Substitutions in a nanobody designed against an Imm63 immunity protein

The target was an Imm63 family immunity protein from Clostridium.

Target sequence: MKKSAYHYVISEKRQEIKHQVTKNLDELLYSTFKYITFEMACDYEVRNRMEGQDFRRLLFNKQLELINLISEEFSLLLKTEIEVILKKYPFKD

Starting nanobody, numbered sequentially: QVQLQESGGGLVQAGGSLRLSCAASGSEVVFGYVTWYRQAPGKQREWVATMRSNGKLKYASSVEGRFTLSRDNAKNTVYLQMNSLKPEDTAVYYCNLEDPEGDYWGQGTQVTVSS

The two are predicted to dock like this:
Amino acid sequence: MKKSAYHYVISEKRQEIKHQVTKNLDELLYSTFKYITFEMACDYEVRNRMEGQDFRRLLFNKQLELINLISEEFSLLLKTEIEVILKKYPFKD
Amino acid sequence: QVQLQESGGGLVQAGGSLRLSCAASGSEVVFGYVTWYRQAPGKQREWVATMRSNGKLKYASSVEGRFTLSRDNAKNTVYLQMNSLKPEDTAVYYCNLEDPEGDYWGQGTQVTVSS
């Protein structure tokens, strides 16, 4: 019975490690695509700036559109982060 | 809070050169996107050039090959080297710093190119 208990403990540790790696990968992917889509949205916004409007309206909408093409889950995460930013720094238009 | 100060504008003959500076102060500045715009009297503000935080440079087609962006991180300053100036380059030049919390503008510096 020692072998059975040892294999069970090893299996639980492998599951925990797999969860840790998967969570870290998701966090890395989100951070990477957030950066990429932010850079793309900035390039778009500076060329299409609308006078009299807070530049972040166009910037954030474009970024959300782009990241949603990659992952709807990432789009929801980004939307939440944007809401936190806007609570502290509301649009000024 | 970030404050931007442009300098280096002036009067120059066509074919001449000027170097504009955009100095940032007020905190440790993280250059997100630094963009030069220009505005001639009676016209809309025009995008000129952008430096990304990673140093990647983009230029409007009307200035590409003549204008060069650079930065000095130690001085928190971005430069716009303007060569082969034309009367059409006459404008007030503004630097703009963007980040997700908002943008910051300098006061502008006048560039006048005489024929």

All structures and binding effects described here were predicted by computation, and none was measured.

Trial 1 made S53→P in CDR2 of the starting nanobody, the first parent, which had no reliable placement on the target. The variant was predicted to bind worse and was dropped. Its placement was also uncertain, so no contact explained the loss.

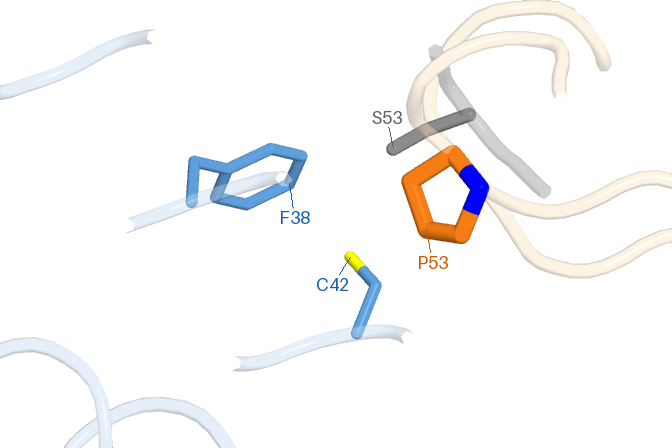
S53→P near target F38 and C42, with the old binder laid onto the new pose, the old side chain gray, the new one orange and target residues blue. These views use one predicted model apiece and draw its polar contacts as dashes; only those that persist from model to model count as bonds in the text.

Trial 2 made P100→L in CDR3, again with no dependable contacts beforehand. Grafting it onto the parent greatly improved the predicted grip, and the variant became the new parent. L100 rested against target I85, and its backbone hydrogen-bonded to target R56. Leucine probably supplied a hydrophobic anchor while freeing the backbone from proline's ring.

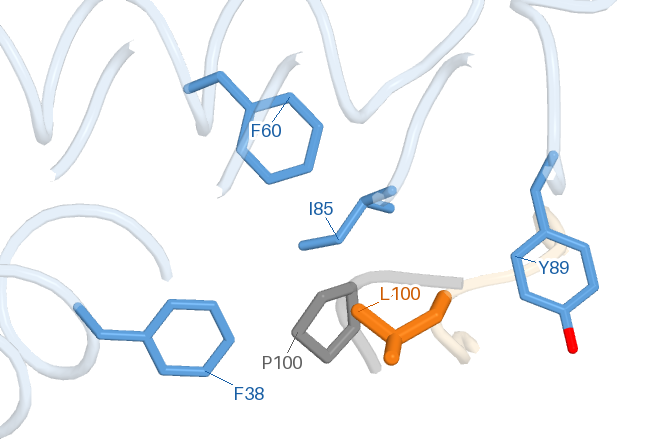
P100→L among target F38, F60, I85 and Y89.

Trial 3 made G32→I in CDR1, where glycine had no lasting contact. The predicted verdict was a gain, and I32 was kept. It lay against target F38 and F55, plausibly covering exposed aromatic surface. The pose shifted, bringing binder Y33 onto target C42, E45 and V46, while framework residues Y37, R45 and W47 lost contacts.

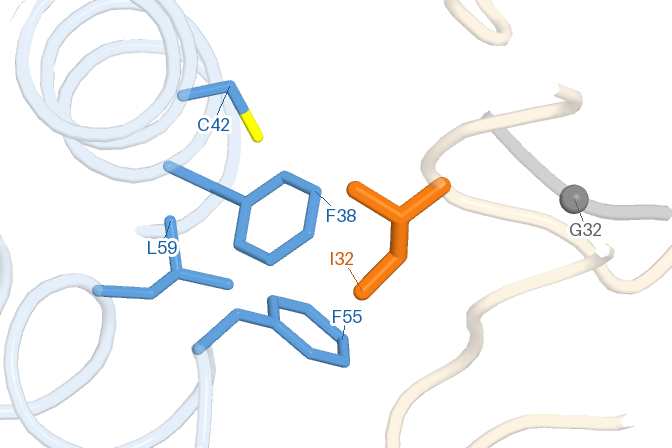
G32→I with target F38, C42, F55 and L59.

Trial 4 made R52→I + D99→S. Binder R52 formed salt bridges with target E39 and D43, while D99 only grazed target F55 and R56. The variant was predicted to bind worse. I52 merely brushed target C42, and S99 stayed peripheral. The lost salt bridges were the likeliest cause, although the two substitutions were not separated.

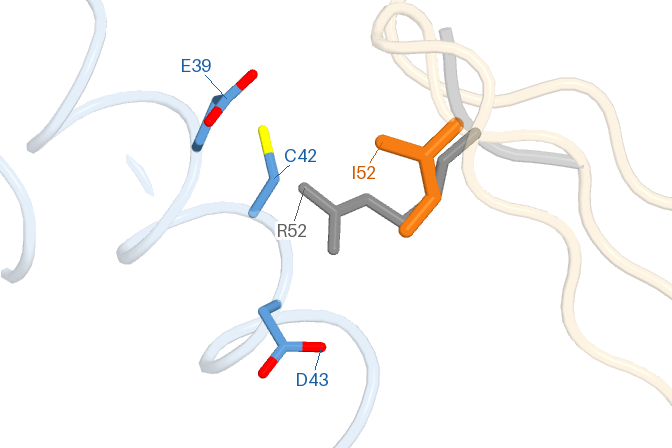
R52→I beside target E39, C42 and D43.

Trial 5 made N54→H in CDR2, where asparagine hydrogen-bonded to target E39. This loosened the parent's modelled grip. Histidine kept that bond and also reached target Y35, so the contacts did not explain the loss.

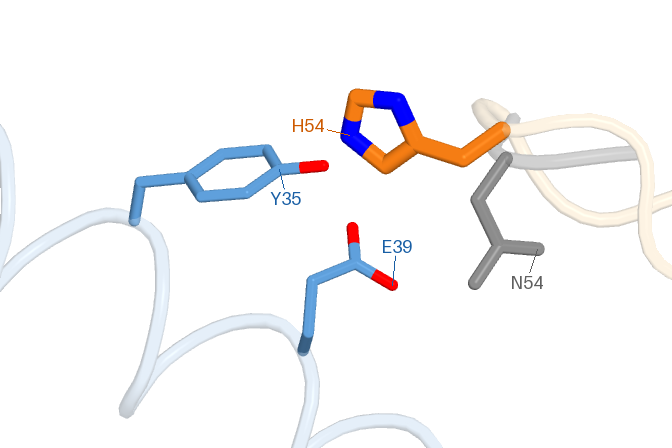
N54→H beside target Y35 and E39.

Trial 6 made L100→T + G102→M. Binder L100 sat against target F38, F60 and I85, and G102 skimmed target F55 and R56. The computed verdict was a large loss. In a shifted pose, T100 lost target I85, while M102 met target Y89 and binder D103 paired with target K92. Small, polar threonine may have suited the hydrophobic patch poorly, though methionine could have shared the blame.

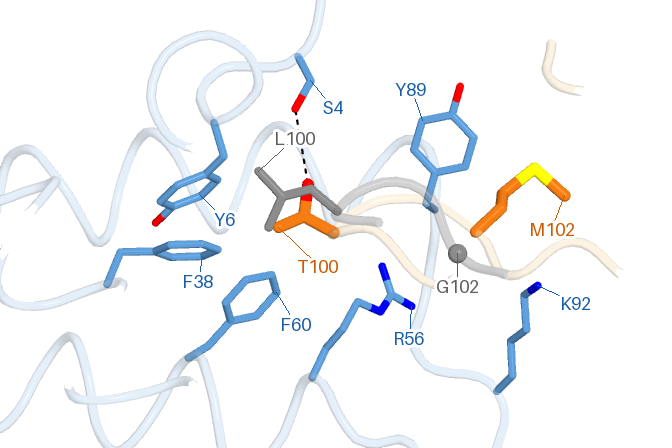
L100→T + G102→M near target F38, R56, F60 and Y89, with the old binder laid onto the new pose.

Trial 7 made E101→S + D103→E in CDR3. Binder E101 touched and hydrogen-bonded to target Y89, whereas D103 had no stable partner. The variant was predicted to bind better and became the parent. S101 still touched target Y89, without the hydrogen bond, and E103 found no regular partner. No new contact accounted for the gain, and neither substitution could be credited alone.

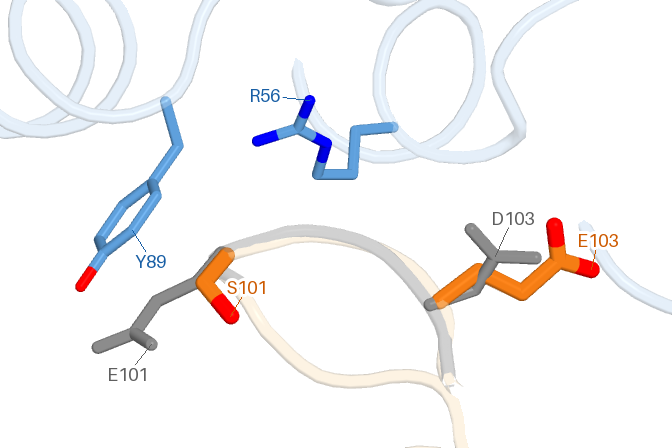
E101→S + D103→E with target R56 and Y89.

Trial 8 made R52→Y + N54→Y, replacing the arginine paired with target E39 and D43 and the asparagine bonded to target E39. Together they weakened the predicted grip. Y52 lay on target V46, and Y54 on target Y35, E39 and C42. Aromatic packing apparently could not replace polar bonds to this acidic stretch of helix.

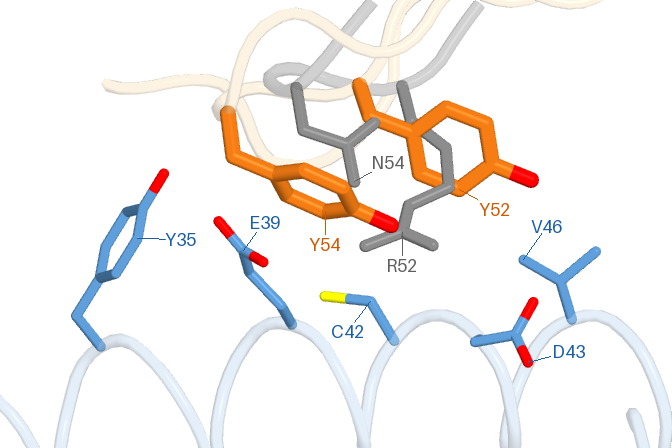
R52→Y + N54→Y along target Y35, E39, C42, D43 and V46.

Trial 9 made Y33→Q + G102→Y. Binder Y33 hydrogen-bonded to target E45 and the C42 backbone and touched V46 and F55, while binder G102 made only glancing contacts. The predicted verdict was a loss. Q33 hardly reached the target, Y102 met target Y89 and K92, and the pose moved, separating binder I32 from target F55. The new packing probably failed to repay what CDR1 gave up.

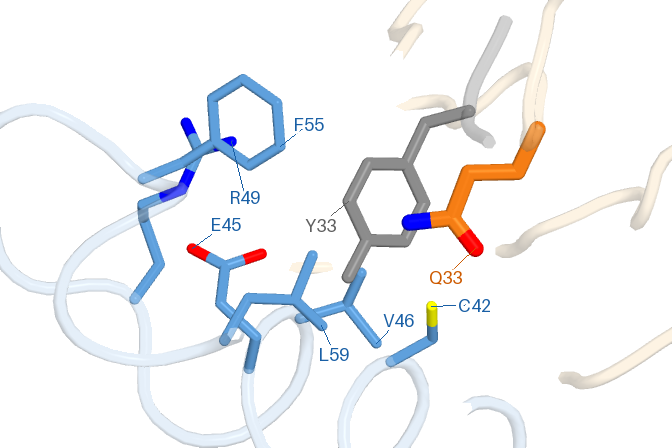
Y33→Q near target C42, E45, V46 and F55.

Trial 10 made Y33→M alone, replacing the same ring bonded to target C42 and E45. The variant was predicted to bind far worse. M33 retained only target V46, and binder E98 ended up near the like-charged target E45. In this pose, a side chain that took up room without supplying tyrosine's hydrogen bonds seemed costly.

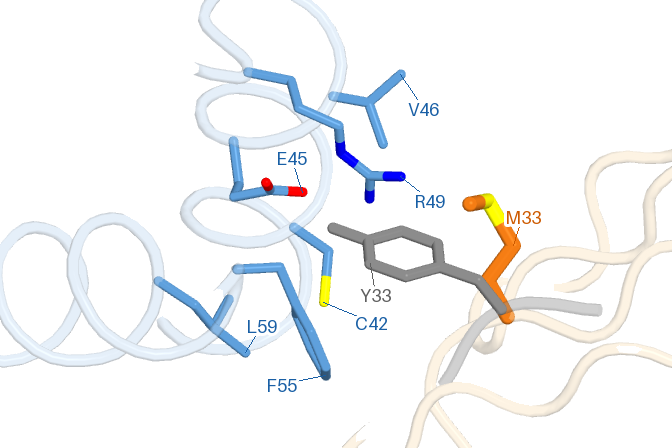
Y33→M near target C42, E45, V46 and F55.

Trial 11 made D99→A + G102→V, at two CDR3 positions that only brushed target F55 and R56. Grafting them onto the parent sharply loosened its modelled grip. Both new residues stayed marginal, but binder L100 lost target I85. One or both positions may have mattered through loop shape, since glycine allows backbone angles that branched valine resists.

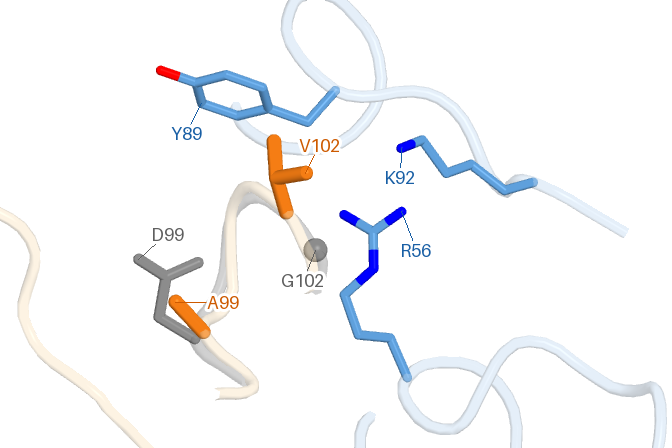
D99→A + G102→V with target R56, Y89 and K92.

Trial 12 made R52→S + S101→I. Binder R52 bridged target E39 and D43, and S101 touched target Y89. The computed verdict was a large loss. S52 had no lasting contact, while I101 stayed on target Y89. Binder N54 also lost its bond to target E39, and L100 left target I85, suggesting damage in both loops.

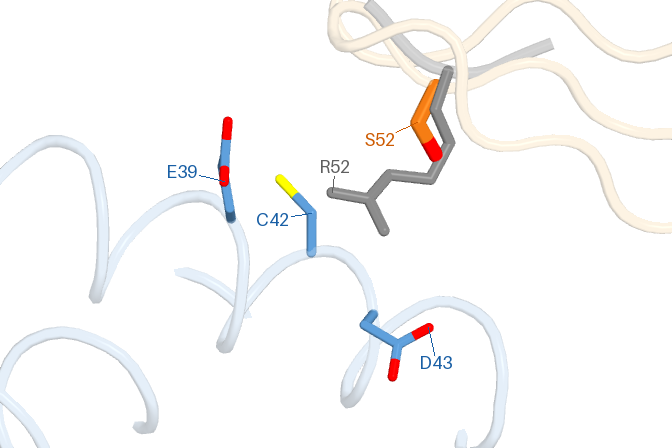
R52→S beside target E39, C42 and D43.

Trial 13 made E98→K in CDR3, where glutamate formed a salt bridge with target R49 and touched target F55. The variant was predicted to bind better and was carried forward. Lysine kept the F55 contact but put a positive charge near target R49, and binder L100 lost target I85, so the contacts did not explain the gain. One possibility was that lysine better suited the nearby acidic target E45.

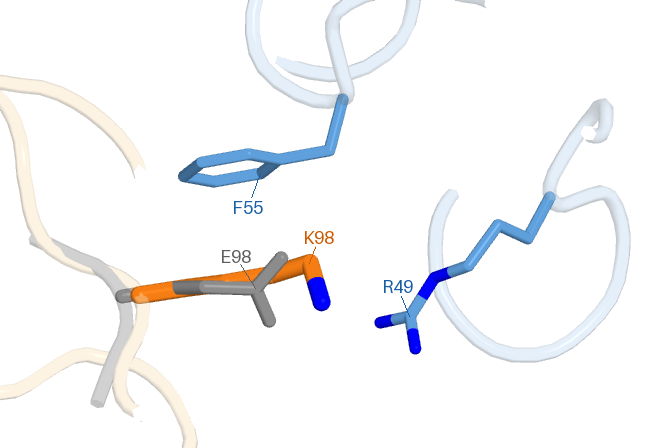
E98→K beside target R49 and F55.

Trial 14 made S101→L, at the serine resting on target Y89. This loosened the predicted grip. Leucine kept that contact and added a backbone hydrogen bond to target R56, leaving no obvious cause, though its bulk may have been unwelcome.

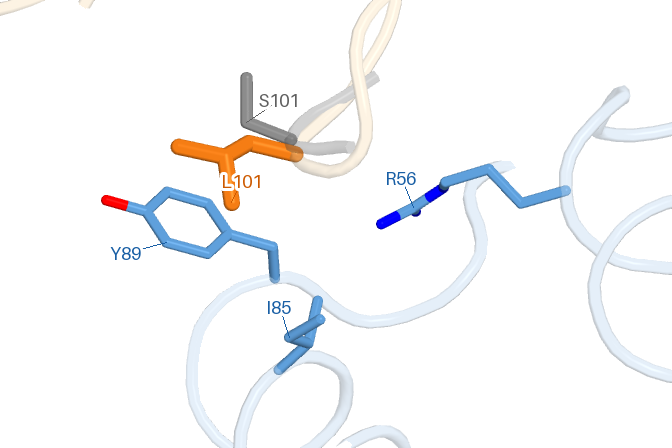
S101→L with target R56, I85 and Y89.

Trial 15 made K98→H + L100→A. Binder K98 touched target F55, while L100 touched target F60 and bonded through its backbone to target R56. The predicted verdict was a large loss. H98 stayed on target F55, and A100 kept the backbone bond but traded target F60 for Y89. The pose shifted, and binder I32 and Y33 lost contacts. Shrinking the hydrophobic anchor was a plausible cause, though it was not isolated.

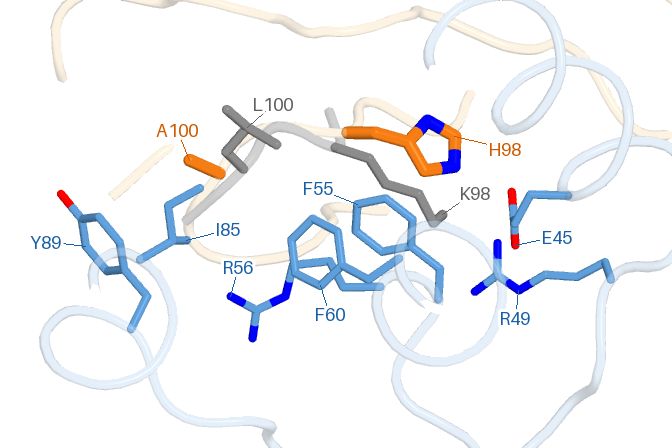
K98→H + L100→A among target R49, F55, R56, F60 and Y89.

Trial 16 made R52→S alone, replacing the partner of target E39 and D43. The variant was predicted to bind worse. Serine made no persistent contact, supporting the inference that arginine's length and charge served this acidic pair.

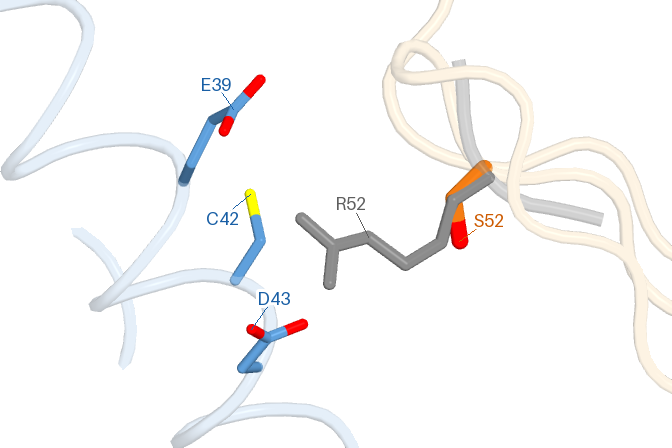
R52→S with target E39, C42 and D43.

Trial 17 made Y33→G + K98→A. Binder Y33 bonded to target C42 and E45, and K98 lay on target F55 near R49. The pair weakened the modelled grip. G33 had no stable contact, while A98 still touched target F55. As the pose shifted, binder R52 lost its bond to the backbone of target E39, and binder K56 its salt bridge with target D43. Those polar losses may have outweighed new packing by framework W47.

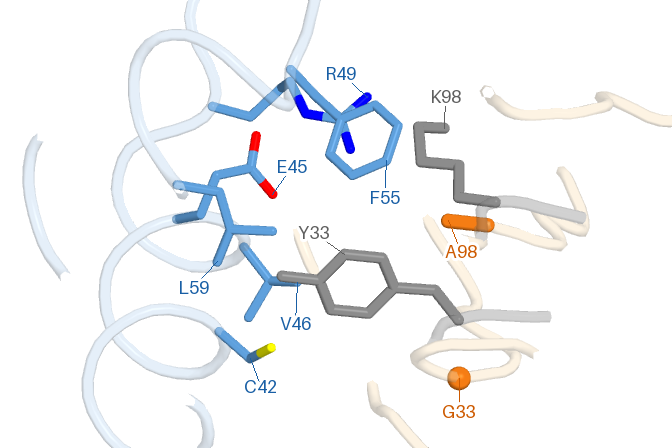
Y33→G + K98→A near target C42, E45, R49 and F55.

Trial 18 made S101→D, again at the serine against target Y89. The computed verdict was a large loss. Aspartate kept that contact and gained a backbone bond to target R56, so the contacts offered no explanation. Negative charge may have been unfavorable here, which would also fit trial 7.

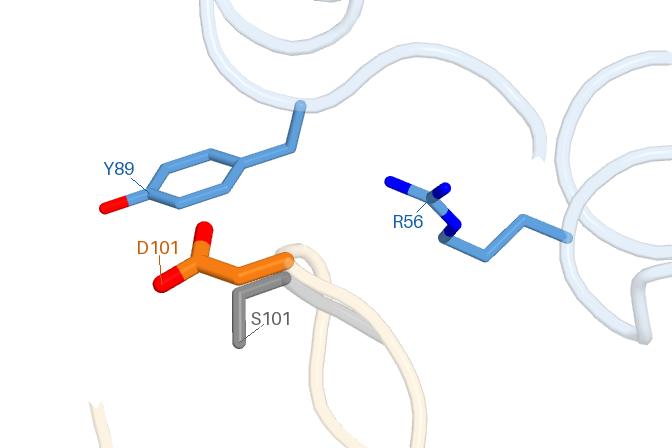
S101→D beside target R56 and Y89.

Trial 19 made Y33→G + N54→G, replacing the tyrosine bonded to target C42 and E45 and the asparagine bonded to target E39. The variant was predicted to bind better and became the parent. Neither glycine held a contact, but the nanobody settled differently: its V29 met target Y89, its Y37 met target R49, and its R45 paired with target E51. Some contacts disappeared, including binder L100 on target F60. Removing both side chains perhaps allowed a fit that drew in the framework. Since Y33→G had lost alongside K98→A, the gain could be assigned only to the pair.

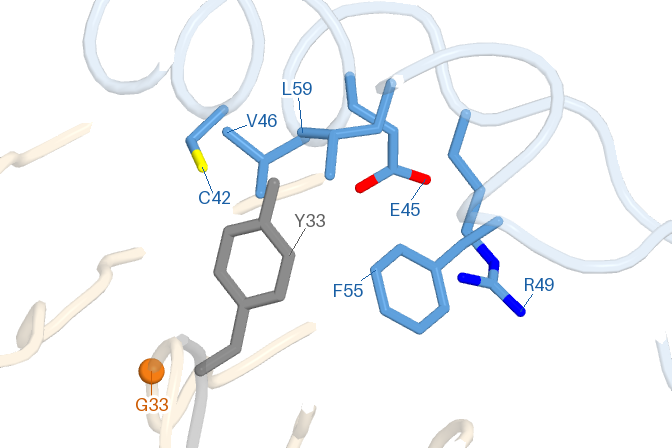
Y33→G near target C42, E45, V46 and R49.

This variant was the best overall, carrying G32→I + Y33→G + N54→G + E98→K + P100→L + E101→S + D103→E. It was predicted to bind far better than the start, with a confidently modelled interface.

Final sequence: QVQLQESGGGLVQAGGSLRLSCAASGSEVVFIGVTWYRQAPGKQREWVATMRSGGKLKYASSVEGRFTLSRDNAKNTVYLQMNSLKPEDTAVYYCNLKDLSGEYWGQGTQVTVSS

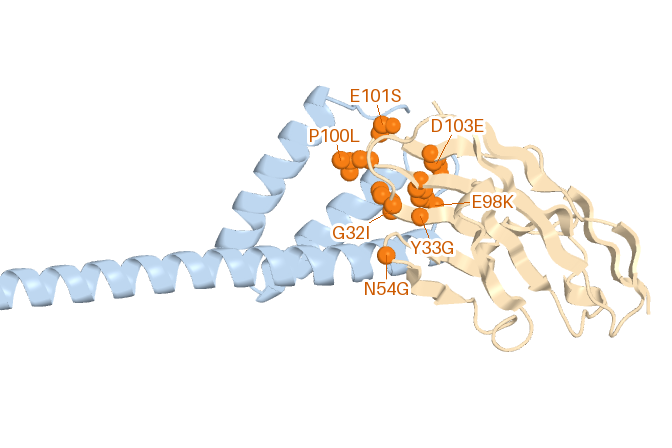
The final complex, with the target pale blue, the binder pale orange and side chains that differ from the start as orange spheres.

The predictions favored two hydrophobic anchors on the binder: I32 against target F38 and F55, and L100 against target I85, with its backbone bonded to target R56. They also favored long, positive side chains facing the target's acidic helix. In the final model, binder R52 paired with target E39 and D43, binder K58 with target D43, and binder K98 with target E45. Small, neutral S101 suited the site beside target Y89, bonding through its backbone to target R56 and K92, while binder E103 paired with target R49. Glycines at binder positions 33 and 54 were favored together, in a pose where framework Y37, R45, W47 and W105 covered target V46, R47, R49 and E51.

The predictions argued against removing binder R52, placing a bulky or acidic residue at 101, or swapping Y33 or N54 for other sizeable side chains. Shrinking L100, replacing D99 and enlarging G102 also looked best avoided, although each was tested only alongside another substitution.